Designing a nanobody against a Reichenbachiella TPR protein

Target, a TPR repeat-containing protein from Reichenbachiella (possibly a single domain): MKRVSILLLAIVTQGQVMAQAPSLDQAHGLLSEGYLEEALDMFNDLEKTNNNNPEFFFLRGSCLSELGENENAIVDLNVSISLDNKNADAFYQRGFAYFTIGDSQMALKDFNQAIVISPTYGEAYLNRGTVQYDLGNAEAACQDWQYALDAGLTLAQALIDQLCKD

Starting nanobody, numbered sequentially along the chain: QVQLQESGGGLVQAGGSLRLSCAASGSHLSVGFPGWYRQAPGKQREFVAISILGLKAYAGSVKGRFTISRDNAKNTVYLQMNSLEPEDTAVYYCNVLQGSREYWGQGTQVTVSA

Modelled complex:
Amino acid sequence: MKRVSILLLAIVTQGQVMAQAPSLDQAHGLLSEGYLEEALDMFNDLEKTNNNNPEFFFLRGSCLSELGENENAIVDLNVSISLDNKNADAFYQRGFAYFTIGDSQMALKDFNQAIVISPTYGEAYLNRGTVQYDLGNAEAACQDWQYALDAGLTLAQALIDQLCKD
Amino acid sequence: QVQLQESGGGLVQAGGSLRLSCAASGSHLSVGFPGWYRQAPGKQREFVAISILGLKAYAGSVKGRFTISRDNAKNTVYLQMNSLEPEDTAVYYCNVLQGSREYWGQGTQVTVSA
Repeated sequence: MKRVSILLLAIVTQGQVMAQAPSLDQAHGLLSEGYLEEALDMFNDLEKTNNNNPEFFFLRGSCLSELGENENAIVDLNVSISLDNKNADAFYQRGFAYFTIGDSQMALKDFNQAIVISPTYGEAYLNRGTVQYDLGNAEAACQDWQYALDAGLTLAQALIDQLCKD
Repeated sequence: QVQLQESGGGLVQAGGSLRLSCAASGSHLSVGFPGWYRQAPGKQREFVAISILGLKAYAGSVKGRFTISRDNAKNTVYLQMNSLEPEDTAVYYCNVLQGSREYWGQGTQVTVSA
């Protein structure tokens, strides 16, 4: 994989060009803009200087999840959570990865913890409800979709209307 | 970079059908929530359909007439639109919600004439 995109980003700043050393903020920026393979390459270059940083492992784990590398995402998210067990987003992301590889029990556990940390976490309610529905627990699913709706995820209304009987 | 490209829009008579396609690159659709939205002139963009972890949900105004589907081998999501009405006239956008990020296509125009 070529790293030409990193150099191009360094060149295209605000009219005054100074080459920048790779940084976690730059890797995060690449991830945020959807340059997933470039972000992953930069995260890998940054690991040695970030090996005790829970944010680094959270961000690289999130990047791996978006690339569909769910088992590798779980490895990084395990490290992130071991270093900081109060990041609801890290639990949410690991739960998503677990569900995608077919481990519904671990997915529920992680979504539960994300909700404990952040009781208004709409995406965690949405996905916990969906896992519950897949497991045959329609009443629990509909309750969770209502919580997601109450947390501002208006898309949950369509699930409730379509899959939660009168 | 994650990119979405819609196609299949056009002009159709009321009562007709169209099939929209959204081809994704840079990510697999299976790791996100693909969906369809639309924006009529002078109105806000509105939800049409979404696939959430394999479950499908629709706006009430299109339920029973529109169907979201996907072909994982082609990394493409579709919107089959049947029994079209003039009120369905809009620019249709494909969307993928992945993690905390939304990705959007450029849109395709659908025009339904009386």

All structures and binding outcomes here are computed predictions, not measurements.

Round 1. Problem: The starting nanobody is the first reference. Its CDR2 residue L55 rests against target T130, Y133, W145 and L163. What does the mutation L55->I do? Solution: Predicted affinity is about the same, and the reference stays. Isoleucine keeps T130 and Y133 but loses W145 and L163, while binder I52 gains contact with T130, perhaps compensating.

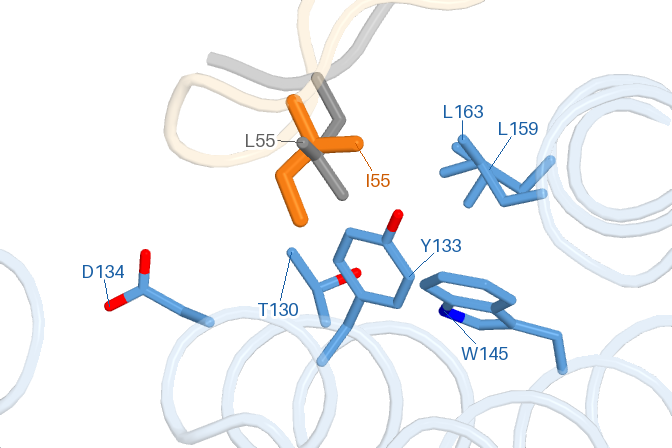
L55->I near target T130, Y133, W145 and L163, with the old side chain gray, the new one orange and target residues blue. Each close-up shows one of several predicted models, with close polar atoms joined by dashes; the text counts only contacts that most of the models share.

Round 2. Problem: Binder Q98, in CDR3, hydrogen-bonds to the backbone of target E66. How does Q98->K fare? Solution: The modelled interaction gets stronger, and this becomes the reference. Lysine forms a salt bridge with E66, so complementary charge is the likely reason. Binder S27 also gains a hydrogen bond to E66, and I52 meets target T130.

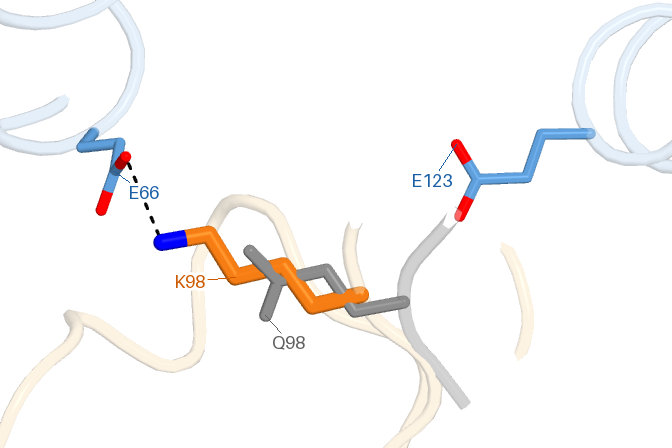
Q98->K near target E66 and E123, with the old binder laid onto the new pose.

Round 3. Problem: Binder R101, in CDR3, has no steady target contact in this reference. Does R101->F matter? Solution: The mutation is predicted to destabilize the complex and is dropped. Phenylalanine finds no lasting partner either, and binder H28 leaves target L36, suggesting an indirect effect.

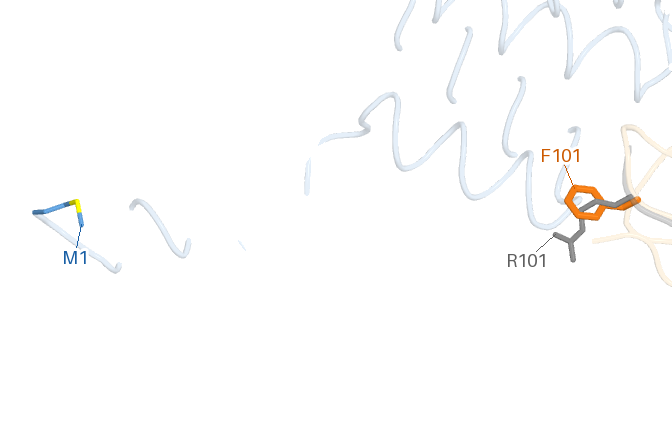
R101->F, with target M1 drawn.

Round 4. Problem: Binder L55 still touches target T130, Y133, W145 and L163. What happens with the larger side chain of L55->W? Solution: Predicted affinity is lower, so leucine stays. Tryptophan keeps those partners and adds L159, and binder E102 hydrogen-bonds to the target L155 backbone. However, binder I52 loses target L126 and binder L53 loses T130, so the bulky ring probably displaces its neighbours.

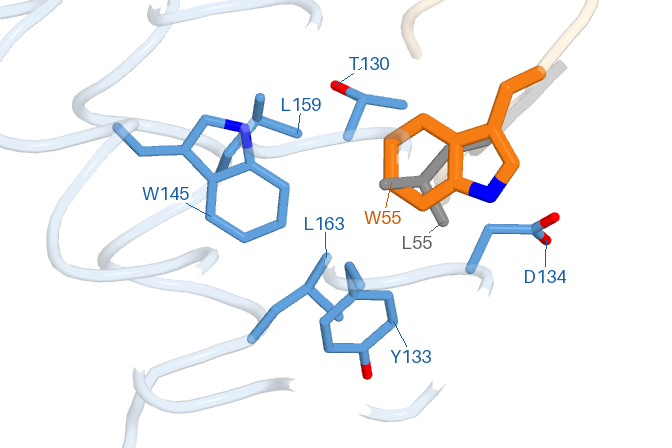
L55->W among target T130, Y133, W145, L159 and L163.

Round 5. Problem: Binder L53, in CDR2, nestles against target F96, F99, N127 and T130. What follows from L53->I? Solution: The modelled interaction gets far weaker, and the mutation is discarded. No reliable pose emerges to show new contacts. Isoleucine branches closer to the backbone than leucine, which may suit this site poorly despite their equal size.

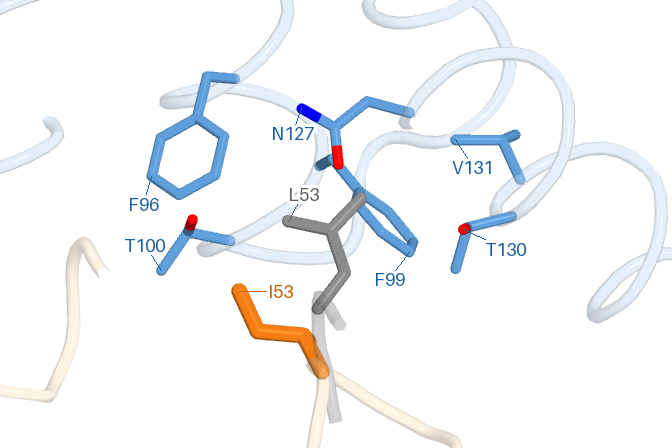
L53->I near target F96, F99, N127 and T130.

Round 6. Problem: Binder Y103, in CDR3, makes no lasting contact with the target. What does removing its hydroxyl through Y103->F do? Solution: Predicted affinity hardly moves, and the reference stands. Phenylalanine does not engage the target either, so the hydroxyl appears unimportant here.

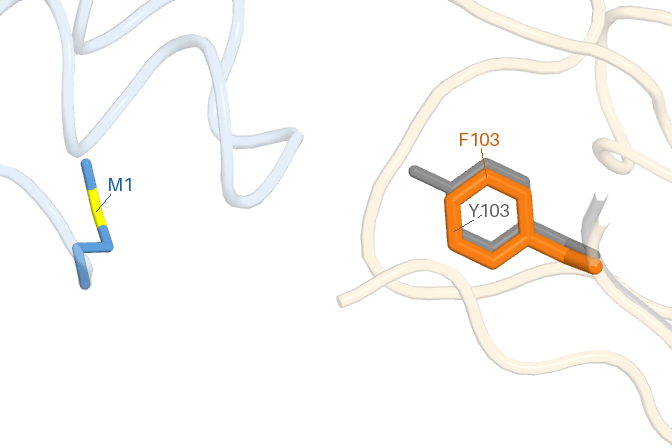
Y103->F, with target M1 drawn.

Round 7. Problem: Binder I52, in CDR2, lies against target L126, T130 and L159. How does I52->L compare? Solution: Predicted affinity is much lower, so isoleucine remains. Leucine keeps T130 and L159 but loses L126, and neighbouring binder L53 comes away from target N127 and T130. The altered branching seems to upset the fit of both residues.

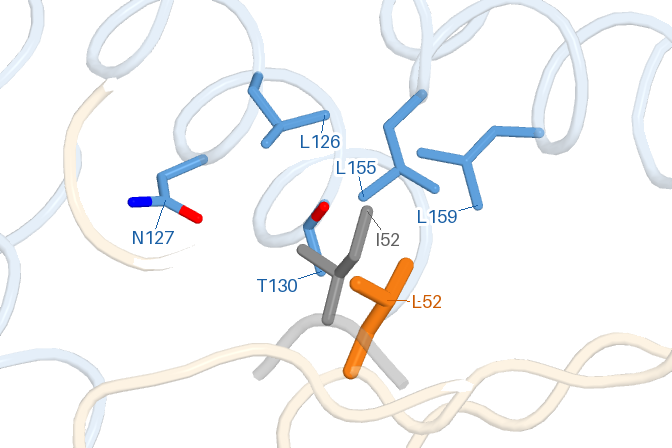
I52->L near target L126, T130 and L159.

Round 8. Problem: What if I52->R places a charge where binder I52 meets target L126, T130 and L159? Solution: This is predicted to destabilize the complex severely and is set aside. The binder's placement becomes uncertain. A long, charged side chain probably cannot fit this snug, largely nonpolar site.

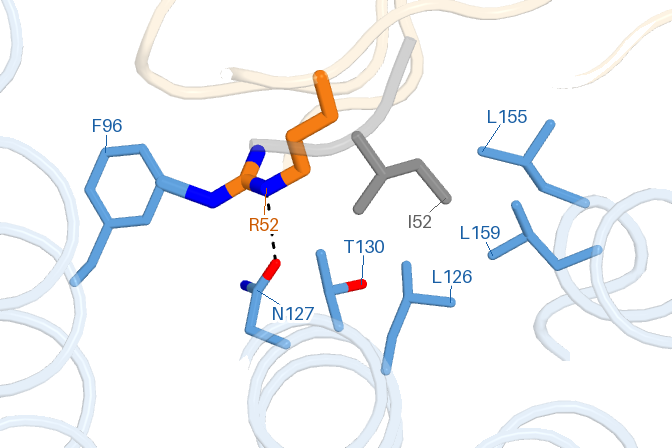
I52->R near target L126, N127, T130 and L159.

Round 9. Problem: Binder R101 still lacks a steady partner on the target. What is the effect of removing its side chain with R101->G? Solution: The modelled interaction gets weaker, and arginine stays. Glycine has no steady contact either. Binder I52 gains target L155, but binder L97 loses target L153 and binder E102 loses its hydrogen bond to T154. With phenylalanine also unfavorable, arginine may support the loop arrangement, though its own contacts offer no explanation.

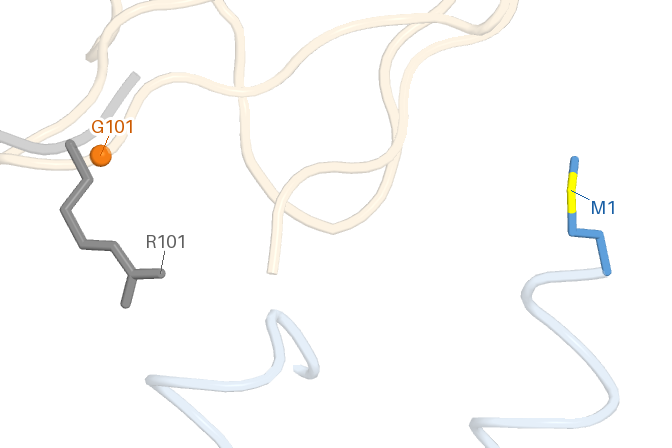
R101->G, with target M1 drawn.

Round 10. Problem: Binder G54, in CDR2, has no side chain and no consistent target contact. What does G54->R do? Solution: The mutation is predicted to stabilize the complex and joins K98 in the reference. Arginine lies against target F99, hydrogen-bonds to its backbone and forms a salt bridge with D134. Its length and charge apparently exploit a surface that glycine leaves unused.

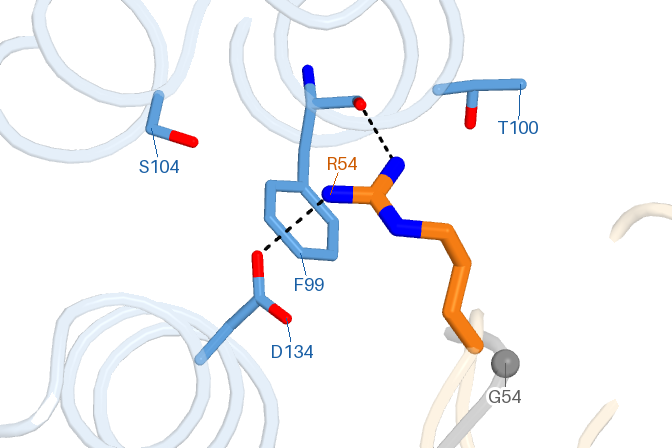
G54->R near target F99 and D134.

Round 11. Problem: Binder S100, in CDR3, hydrogen-bonds to target E123 through both backbone and side chain. How does S100->M fare? Solution: Predicted affinity is lower, so serine is kept. Methionine touches target L153 but gives up the E123 bonds. Binder H28 also loses target L36, and binder S30 loses its bond to the E66 backbone. The new nonpolar contact seems too little to replace the polar anchoring.

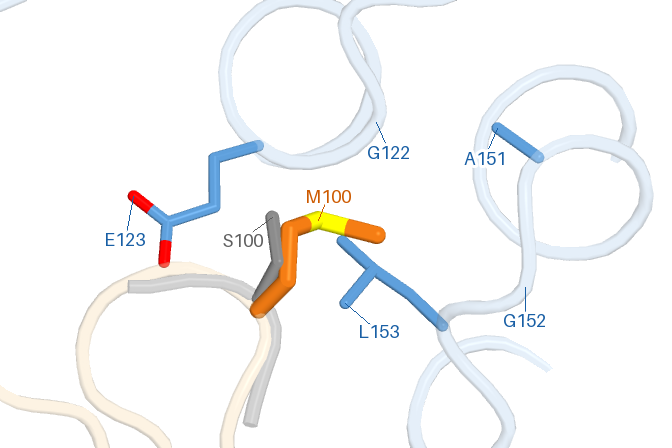
S100->M near target E123 and L153.

Round 12. Problem: Binder I52 contacts target L126, T130 and L159. What happens when I52->W introduces an aromatic side chain? Solution: The modelled interaction gets much weaker, and the reference is unchanged. Tryptophan retains those partners and hydrogen-bonds to target N127, but binder L53 loses N127, H28 loses target L36, and S30 loses its bond to the E66 backbone. As with leucine and arginine, a departure from isoleucine's shape probably disturbs the wider fit.

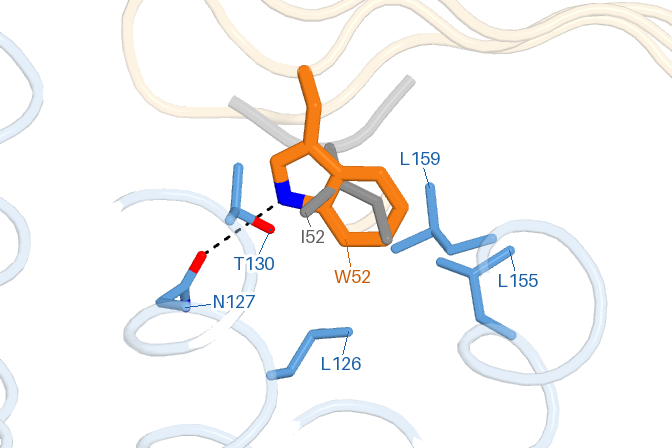
I52->W near target L126, N127, T130 and L159.

Round 13. Problem: Binder E102, in CDR3, hydrogen-bonds to target T154. What does the shorter acid of E102->D do? Solution: It is predicted to destabilize the complex and is not kept. Aspartate only grazes T154. Since the charge is unchanged, reach is the likely difference.

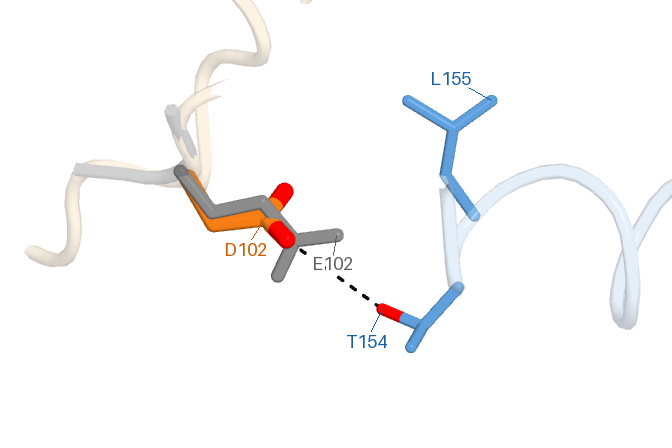
E102->D beside target T154 and L155.

Round 14. Problem: Binder A59, in CDR2, just brushes target Q162. Does A59->G make a difference? Solution: The modelled interaction is essentially unchanged, and alanine stays. Glycine makes similarly faint contact, suggesting that the methyl group contributes little.

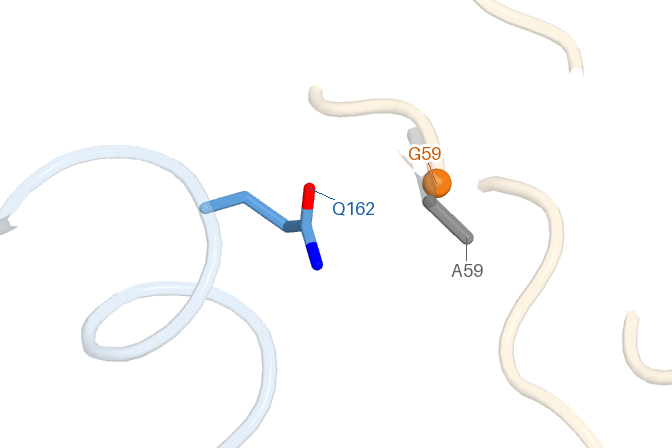
A59->G beside target Q162.

Round 15. Problem: Binder R54 touches target F99, bonds to its backbone and pairs with D134. How does R54->H compare? Solution: Predicted affinity is lower, so arginine remains. Histidine loses F99 and scarcely reaches D134. Shorter and mostly uncharged at neutral pH, it probably lacks what arginine adds over glycine.

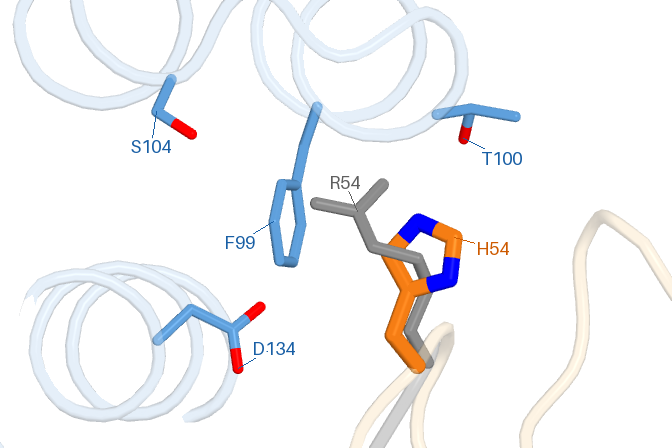
R54->H near target F99 and D134.

Round 16. Problem: Binder F33, in CDR1, sits against target F96, L126 and N127. What results from F33->D? Solution: The mutation is predicted to destabilize the complex greatly and is dropped. Aspartate only skims target L126 and L155, and binder R54 loses its salt bridge with D134. Replacing the ring with a small acid likely leaves a gap and puts charge in nonpolar surroundings.

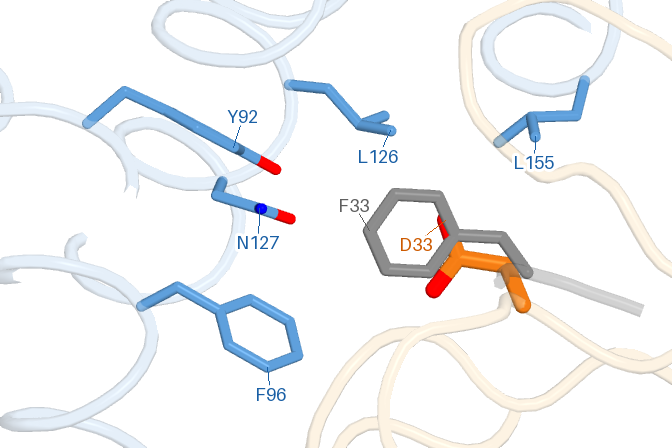
F33->D near target F96, L126, N127 and L155.

Round 17. Problem: Binder V31, in CDR1, touches target E66 and F96. What does V31->H do? Solution: The modelled interaction gets far stronger, making this the reference. Histidine keeps both partners, lies against target S65 and hydrogen-bonds to S65 and Q93, while binder S30 settles against E66. Its polar ring seems to suit this mixed surface, preserving packing and adding bonds that valine's side chain cannot form.

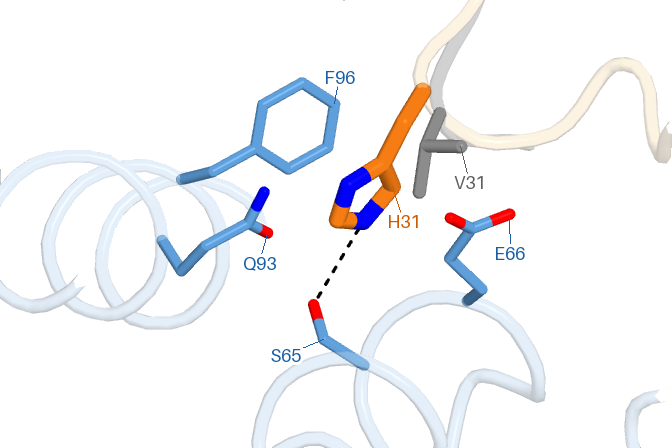
V31->H among target S65, E66, Q93 and F96.

The best design carries Q98->K, G54->R and V31->H. Its interface is confidently modelled, and its predicted affinity is far higher than at the start.

Final nanobody: QVQLQESGGGLVQAGGSLRLSCAASGSHLSHGFPGWYRQAPGKQREFVAISILRLKAYAGSVKGRFTISRDNAKNTVYLQMNSLEPEDTAVYYCNVLKGSREYWGQGTQVTVSA

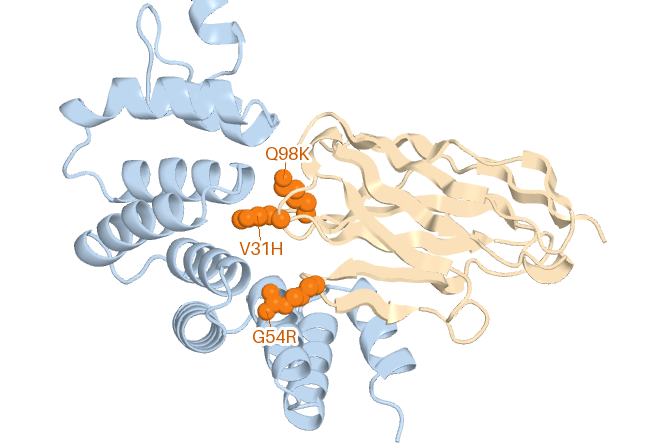
The final complex, with the target pale blue, the binder pale orange and side chains that differ from the start shown as orange spheres.

The predictions favor a closely fitted nonpolar core on the target's helices. Binder F33 supplies an aromatic ring against target F96 and L126, binder I52 meets target L126, T130 and L159, and binder L53 covers target F96, F99, N127 and T130. Binder position 55, by target Y133, accepts leucine or isoleucine. Binder F47, I50 and L97 extend the packing over target A158, L155 and L153, but are untested by mutation.

Around this core, the predictions favor matched polar groups: binder H31 for target S65 and Q93, long basic side chains at binder 54 and 98 for target D134 and E66, binder S100 for target E123, and binder E102 for target T154. Binder R101 is worth keeping despite its lack of steady contact, while positions 59 and 103 tolerate the small changes tried. The modelled results argue against charge at 33 or 52, tryptophan at 52 or 55, exchanging leucine and isoleucine at 52 or 53, methionine at 100, and shorter side chains at 54 or 102.